# Editing a minibinder against a bacterial transpeptidase

The starting design is a 63-residue minibinder that rests two helices and nearby loops against the loops of a transpeptidase from Alphaproteobacteria.

Target sequence: MKKNIIEIFSKSKQLKWMGKIFPCNIGSGGITENKVEGDKCTPRGTYPLREIMYRHDRINKIHTKLKKRRIEKNFKWCDDPKDINYNKFLIGQYKASCENLWRKDNIYDLVVIIGYNDEPVIPYKGSAIFMHSEGSKKSHTKGCISLSVKHLIYIVENIEENTLVKII

Starting design: NDDDDEEERRYAEILARLLQAFQNGQMSKKQFMAVIRAMLSDDDYPPGIRRFMRKILYDLERQ

In silico complex, binder last:
């Protein structure tokens, strides 16, 4: 059971798993049980991990039991709370507001998709909740969990398919 | 005017999905009310839908 649950302690900004403790950051709005799109809060709860996405041009090789996908320049994630594709992965041009997953900075060099608000997707309940790499500045996020790319690689390479993340 | 009707139908469908999620226990009362307040700050919603959303908040605040 212990290796099946990654624990994020929002108050101490620590990720605890398999006897290891890694520093991490959360949303600038802190933790909430009542997340709304745009509130910059990290959602309290326990969620599955869906897949990883990574910059193949920046990370040579990753071994993981999760589904993995190379990020391409036209990869997007819809964050428009009114859109039919809200909180879904998309490829190519799209009419609604989306994040571009191919970024100039390093925060999406490695991304783990957290299964928040995705089965089913409920409008406005929040979108694009990831565990992702840190950029050049160590700072709070807009709701995601961030940690060093070295620590995130360790996690994804030792994870099991049924591993959950518990945000406390 | 067909475009206006389609847009209003889409907004009504969003609100209906939220009401269903709340009724099914997939959203707390507090979260549902916070979402409705966020929608009211969005200028895209037609006046009729806005009035209905305000009534929802009023009724829930009195429970």
């Amino acid at each position: 059971m212990k290796k099946n649950i990654i624990e994020i302690f929002s108050k101490s900004k620590q990720l605890k798993w398999m006897g290891k403790i890694f520093p991490c950051n959360i949303g600038s709005g802190g933790i909430t049980e009542n997340k709304v799109e745009g509130d910059k809060c990290t959602p309290r709860g326990t969620y599955p991990l869906r897949e990883i996405m990574y910059r193949h041009d920046r990370i040579n090789k990753i071994h993981t039991k999760l589904k993995k996908r190379r990020i391409e320049k036209n990869f997007k994630w819809c964050d428009d709370p009114k859109d039919i594709n809200y909180n879904k992965f998309l490829i190519g041009q799209y009419k609604a507001s989306c994040e571009n997953l191919w970024r100039k900075d390093n925060i999406y060099d490695l991304v783990v998709i957290i299964g928040y608000n995705d089965e089913p997707v409920i409008p406005y309940k929040g979108s694009a909740i990831f565990m992702h790499s840190e950029g050049s500045k160590k700072s709070h996020t807009k709701g995601c969990i961030s940690l060093s790319v070295k620590h995130l690689i360790y996690i994804v390479e030792n994870i099991e398919e049924n591993t959950l993340v518990k945000i406390i | 005017n067909d475009d206006d009707d389609e847009e209003e139908r889409r907004y009504a469908e969003i609100l209906a999905r939220l009401l269903q999620a709340f009724q099914n226990g997939q959203m707390s009362k507090k979260q549902f009310m916070a979402v409705i307040r966020a929608m009211l700050s969005d200028d895209d919603y037609p006046p009729g839908i806005r009035r209905f959303m305000r009534k929802i908040l009023y009724d829930l605040e009195r429970q």

The binder's first helix lies along target Lys82 and Val121 to Pro123, and the following loop covers target Ile122. Its second helix meets target Asn34 to Val36, Tyr124 and Lys125, while binder Asp42, Asp44 and Tyr45 gather around Lys82.

All structures and outcomes here are computed predictions, untested by experiment. Each variant edits the reference, the best binder so far, which is initially the starting design.

## Aspartate 42 to asparagine

Problem: Would this variant be predicted to bind the target more weakly than the reference, or more strongly?

Solution: Much more weakly, the prediction says. Asp42, in the loop after the second helix, forms a salt bridge with target Lys82. Asparagine, similar in shape but neutral, makes no lasting contact, and binder Asp44 loses its bridge too. The negative charge probably secures this corner.

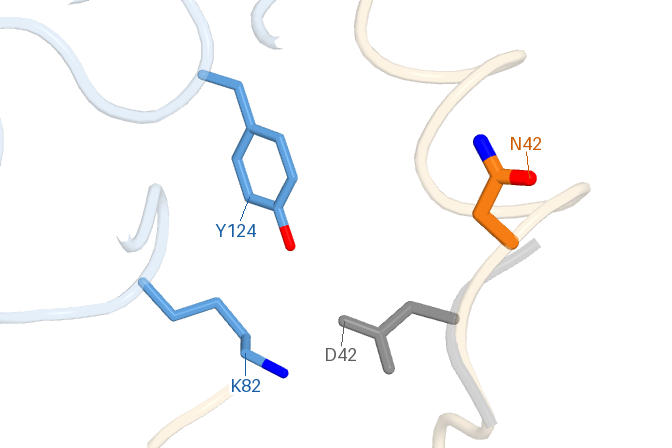
Aspartate 42 to asparagine near target Lys82 and Tyr124, with the old side chain gray, the new one orange and target residues blue. In every panel, a dashed line is a polar contact in that particular model; the text goes by what most predictions agree on, which may be fewer bonds.

## Glutamine 20 to lysine, glutamine 26 to tyrosine

Problem: Is modelled binding enhanced by these edits?

Solution: Yes, predicted binding is enhanced, and this variant becomes the reference. In the loop, Tyr26 keeps glutamine's contact with target Ile122 and backbone hydrogen bond to Lys125, and also reaches Pro120. Aromatic rings suit proline surfaces, though Lys20, without steady target contact, may contribute too.

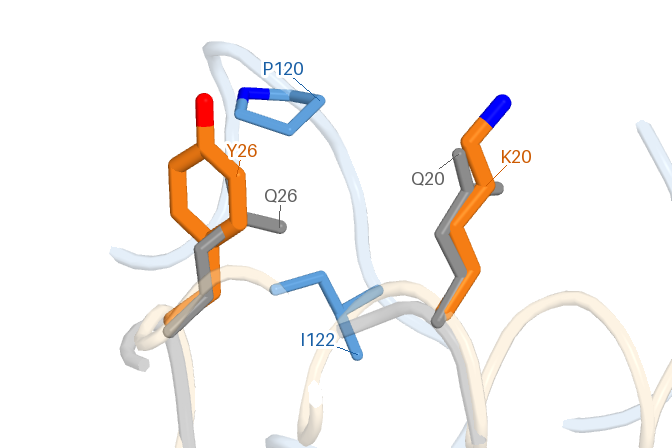
Glutamine 26 to tyrosine and glutamine 20 to lysine, with target Pro120 and Ile122.

## Leucine 18 to asparagine

Problem: Is the target expected to be bound less tightly after this edit?

Solution: Yes, far less tightly in the model. Leu18, on the first helix, rests against target Pro123, and with asparagine no reliable binding arrangement emerges. A polar amide is probably a poor partner for that nonpolar ring.

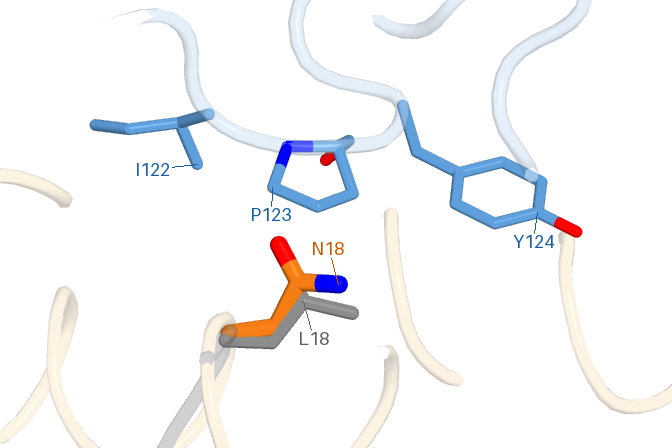
Leucine 18 to asparagine, overlaid on the reference pose, with target Ile122, Pro123 and Tyr124.

## Arginine 10 to lysine, glutamine 31 to leucine

Problem: Would this variant be preferred over the reference for engaging the target?

Solution: No, the reference is predicted to bind much better. Lys10 only grazes target Lys82, losing arginine's hydrogen bond to its backbone. On the second helix, Leu31 still touches target Asn34 and Lys125 but loses glutamine's hydrogen bonds to Asn34 and Lys35. Binder Tyr26 also loses its bond to Lys125. These missing polar links plausibly explain the drop.

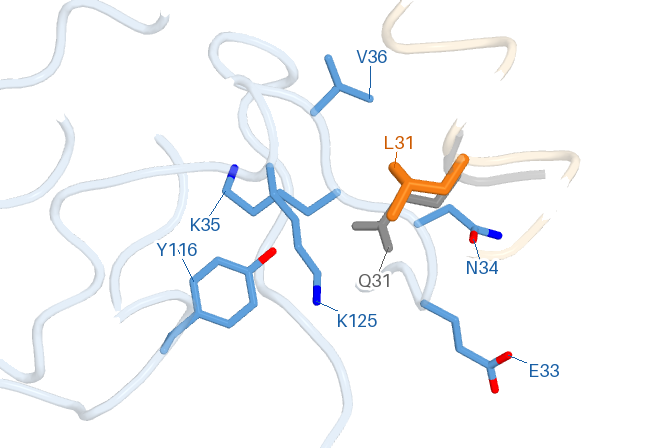
Glutamine 31 to leucine, with target Glu33 to Val36, Tyr116 and Lys125.

## Arginine 10 to lysine, isoleucine 14 to methionine, leucine 18 to phenylalanine

Problem: Would these edits make predicted binding weaker or stronger?

Solution: Much weaker, most likely. These first-helix positions face target Lys82 and Pro123 in the reference, but the variant cannot be placed with confidence. Longer or bulkier side chains at 14 and 18 may crowd the surface, though no edit can be singled out.

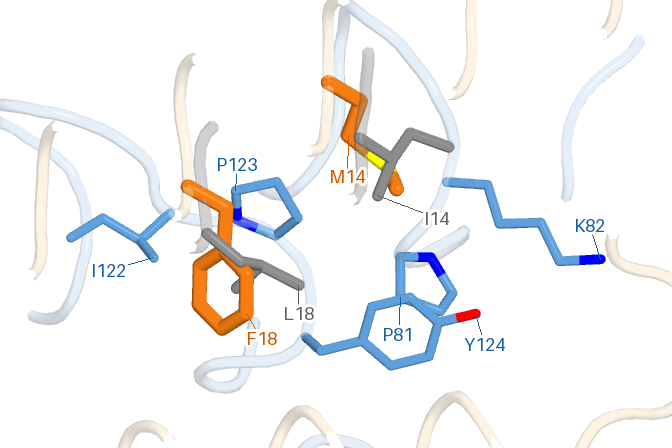
Isoleucine 14 to methionine and leucine 18 to phenylalanine, with target Pro81, Lys82 and Ile122 to Tyr124.

## Serine 28 to alanine

Problem: Does this edit enhance computed binding?

Solution: No, predicted binding is essentially unaltered, so the reference stands. Ser28, in the loop between the helices, hydrogen-bonds to target Asn34, which alanine merely brushes. That bond appears dispensable, perhaps because water can replace it.

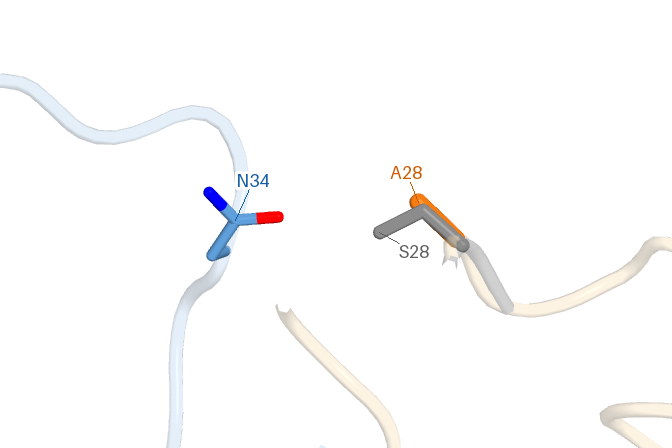
Serine 28 to alanine beside target Asn34.

## Isoleucine 14 to threonine

Problem: Will the modelled variant hold the target less tightly?

Solution: Yes, a looser hold is predicted. Ile14 spans target Lys82 and Pro123, whereas the smaller, more polar threonine touches Pro123 and Tyr124. Binder Leu18 loses its packing on Pro123, and Asp44 its salt bridge, suggesting that isoleucine helps seat the whole helix.

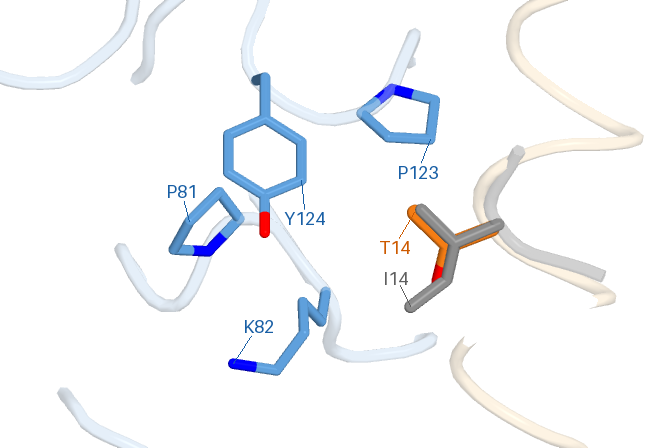
Isoleucine 14 to threonine, with target Pro81, Lys82, Pro123 and Tyr124.

## Glutamate 13 to glycine, tyrosine 26 to glutamine, valine 35 to isoleucine

Problem: Would this variant be preferred over the reference?

Solution: No, neither is predicted to bind better. Gln26 gives up target Pro120, Ile35 covers target Val36 and Tyr124 as valine does, and position 13 stays clear of the interface. Either the ring at 26 is not essential or the other edits offset its loss.

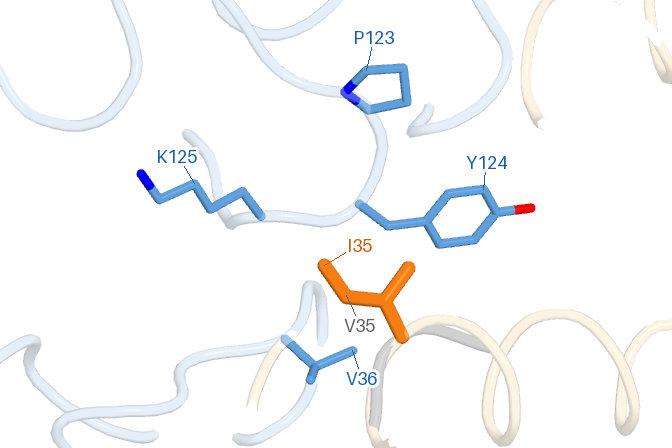
Valine 35 to isoleucine, with target Val36 and Pro123 to Lys125.

## Serine 28 to glycine

Problem: Would this variant be expected to bind more weakly than the reference, or more strongly?

Solution: More strongly, by prediction, and it becomes the reference. Glycine drops serine's hydrogen bond to target Asn34 and adds nothing, so contacts do not explain the gain. Since alanine brings no benefit, glycine's extra backbone freedom may help the loop settle.

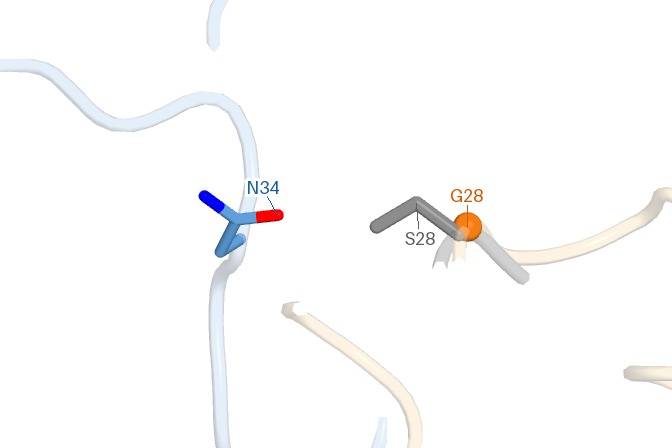
Serine 28 to glycine beside target Asn34.

## Aspartate 2 to proline, aspartate 5 to glutamate, arginine 10 to histidine

Problem: Is modelled binding enhanced in this variant?

Solution: No, it is predicted to be diminished. Arg10 only skims target Lys82 in the current reference, and histidine restores a hydrogen bond to that residue's backbone. Positions 2 and 5, early in the first helix, make no steady contact before or after. The contacts leave the decline unexplained.

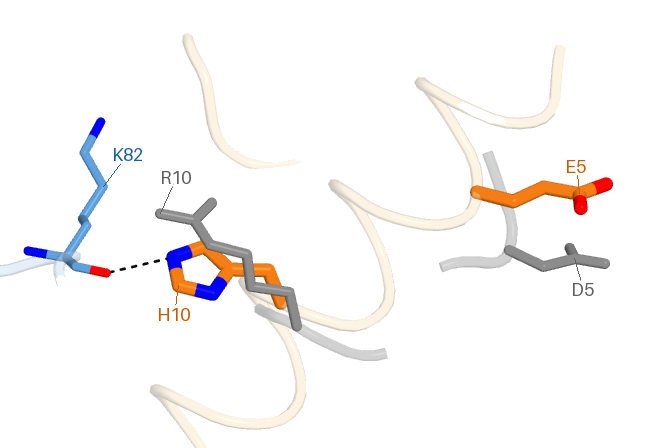
Arginine 10 to histidine and aspartate 5 to glutamate, with target Lys82.

## Arginine 10 to proline, leucine 18 to valine, tyrosine 26 to phenylalanine

Problem: Is the target expected to be bound less tightly after these edits?

Solution: No, more tightly by prediction, making this the new reference. Val18 sits against target Pro123, which leucine had come to touch only lightly. Phe26 keeps tyrosine's contacts, and Pro10 makes none. Binder Asp42 gains a hydrogen bond to target Tyr124, while binder Val35 leaves target Val36. The helix may seat better, but the credit cannot be divided.

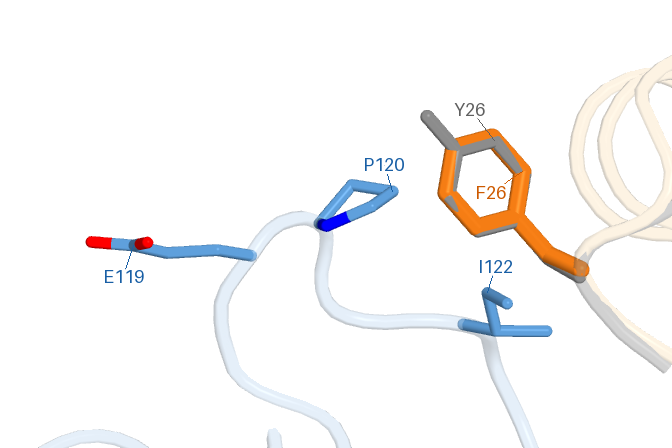
Tyrosine 26 to phenylalanine, with target Glu119, Pro120 and Ile122.

## Glutamine 31 to arginine, methionine 39 to leucine, tyrosine 45 to phenylalanine

Problem: Would this variant be predicted to engage the target better than the reference?

Solution: No, the modelled reference binds far better. Arg31 trades a hydrogen bond to target Lys35 for one to Glu33 and brings positive charge near Lys125. Leu39 stays on target Tyr124, but Phe45 lacks the hydroxyl that bonded to it. Binder Phe26 also loses Ile122 and Lys125. Repulsion and lost bonds may outweigh new packing by binder Ala38 and Asp42.

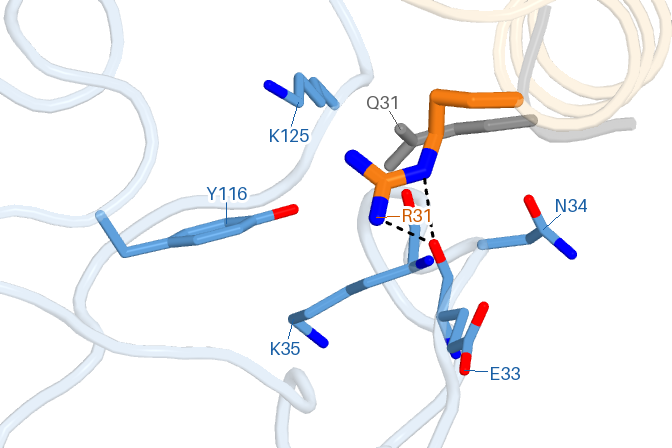
Glutamine 31 to arginine, with target Glu33 to Lys35, Tyr116 and Lys125.

## Glutamate 13 to alanine

Problem: Would this edit weaken computed binding or strengthen it?

Solution: Probably neither; the predictions are roughly equal, and the reference stays. Neither side chain at this first-helix position steadily touches the target, so the charge seems to matter little.

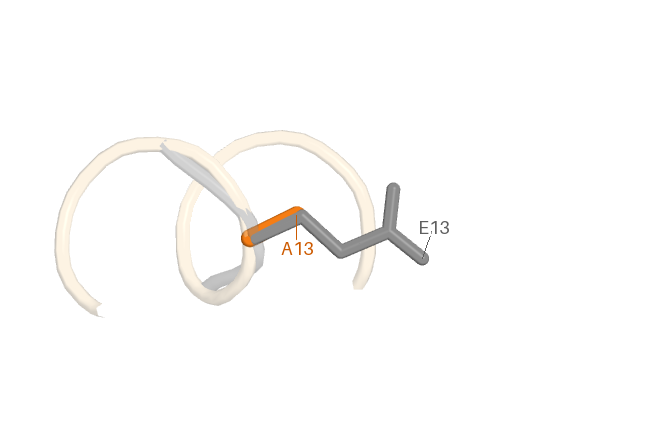
Glutamate 13 to alanine, with no target residue close enough to draw.

## Leucine 19 to valine, phenylalanine 26 to glutamine, tyrosine 45 to leucine

Problem: Do these edits enhance predicted binding?

Solution: No, computed binding is sharply diminished. Position 19 remains off the interface, and Gln26 keeps phenylalanine's contacts. Leu45, however, loses tyrosine's hold on target Lys82 and Tyr124. Binder Asp42 also loses its bond to Tyr124, and Asp44 its salt bridge. Tyr45 plausibly organizes this loop, though it is not tested alone.

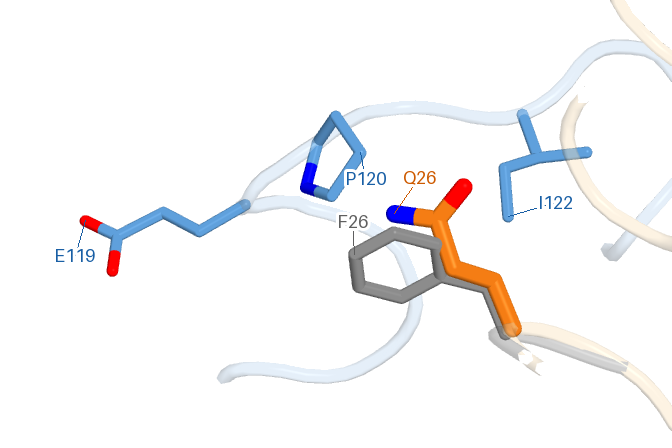
Phenylalanine 26 to glutamine, with target Glu119, Pro120 and Ile122.

## Valine 18 to phenylalanine, valine 35 to lysine, methionine 39 to tryptophan

Problem: Is this variant expected to bind the target less tightly?

Solution: Yes, much less tightly, as modelled. The original residues form a nonpolar bed for target Pro123 and Tyr124, and the variant finds no dependable position. Two large rings and a charge probably overwhelm this snug patch.

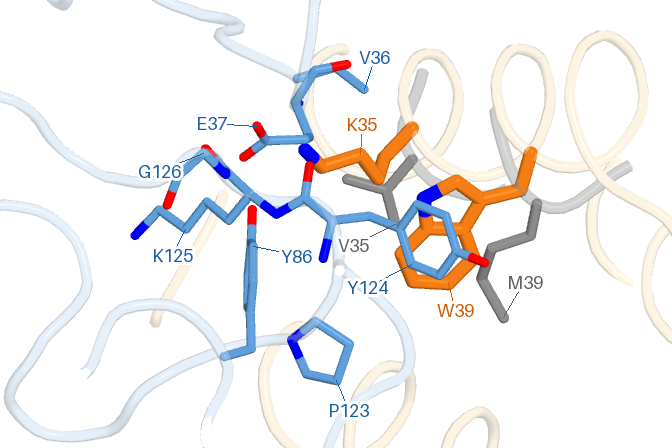
Valine 35 to lysine and methionine 39 to tryptophan, overlaid on the reference pose, with target Val36, Glu37, Tyr86 and Pro123 to Gly126.

## Lysine 30 to serine, alanine 34 to isoleucine, valine 35 to tyrosine

Problem: Would this variant be favored over the reference?

Solution: No, the reference is expected to bind much better. Ser30 loses a faint contact with target Asn34, while Ile34 presses closer to it. Tyr35 keeps valine's contact with target Tyr124, reaches Lys125 and hydrogen-bonds to the Lys35 backbone. Yet binder Arg17 and Phe26 lose their bonds to target Val121 and Lys125, and Phe26 leaves Ile122. Extra bulk on the second helix may lever them away.

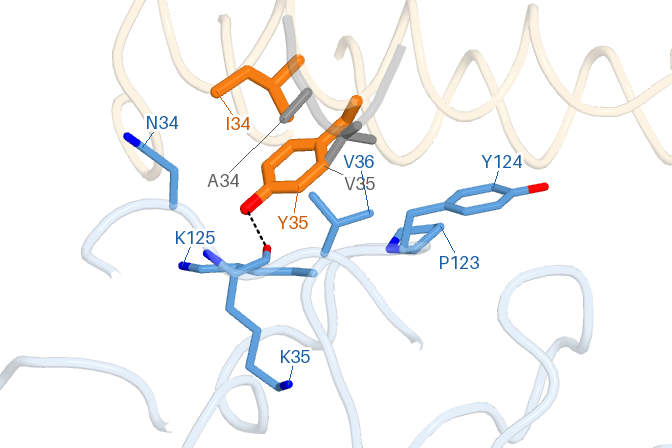
Valine 35 to tyrosine and alanine 34 to isoleucine, with target Asn34 to Val36 and Pro123 to Lys125.

## Alanine 34 to leucine

Problem: Would this variant be predicted to bind more weakly or more strongly?

Solution: Probably neither, so the edit is not kept. Leucine, like alanine, only brushes target Asn34 and Val36, suggesting that this position lies on the rim with room to spare.

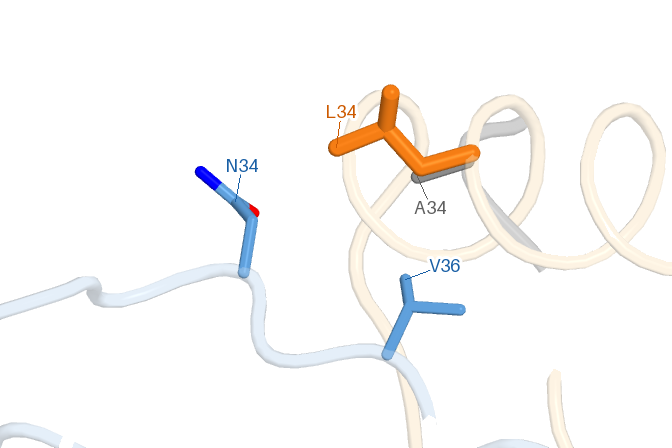
Alanine 34 to leucine, with target Asn34 and Val36.

## Glutamate 7 to arginine, lysine 30 to aspartate

Problem: Is modelled binding enhanced by these charge reversals?

Solution: No, it is essentially unaltered in the prediction, and the reference remains. Position 7 has no steady contact, and position 30 skims target Asn34 with either charge, so both are probably peripheral. Binder Val35 regains target Val36 without evident benefit.

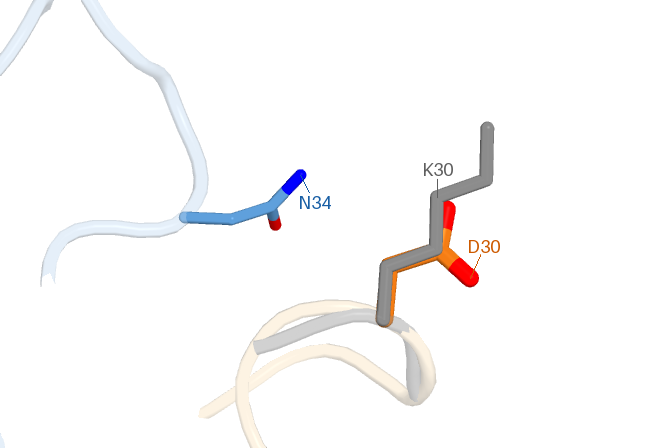
Lysine 30 to aspartate beside target Asn34.

## The best design and what the target wants

The best design carries Pro10, Val18, Lys20, Phe26 and Gly28. It is predicted to bind far better than the start, with a confidently modelled interface.

Final design: NDDDDEEERPYAEILARVLKAFQNGFMGKKQFMAVIRAMLSDDDYPPGIRRFMRKILYDLERQ

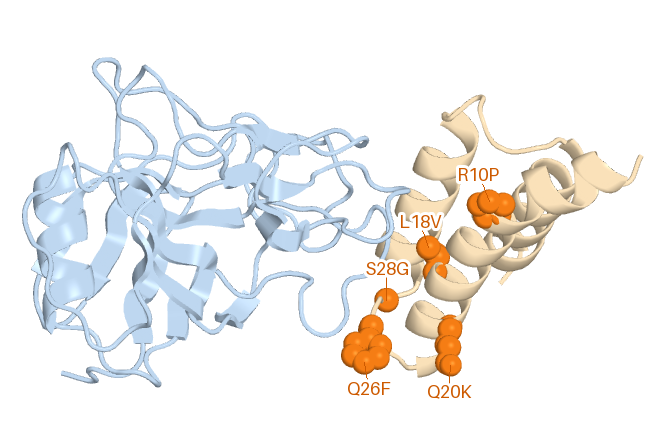
The final complex, with the target pale blue, the binder pale orange and side chains that differ from the start as orange spheres.

The predictions favor a close nonpolar fit around target Pro120, Ile122, Pro123 and Tyr124. The binder supplies it through Ile14, Val18, Ala21, Met27, Val35 and Met39, with an aromatic ring at 26 possibly helping.

They also favor polar anchors around that patch: Asp42 and Asp44 for target Lys82, Tyr45 for Lys82 and Tyr124, Arg17 for the Val121 backbone, and Gln31 for Asn34 and Lys35. Glycine suits loop position 28, while binder positions 7, 13, 30 and 34 appear tolerant.

Single edits argue against neutralizing Asp42 or placing polar side chains at 14 or 18. Combined edits caution, less certainly, against large rings at 18, 35 or 39, positive charge near target Lys125, and replacing Gln31 or Tyr45.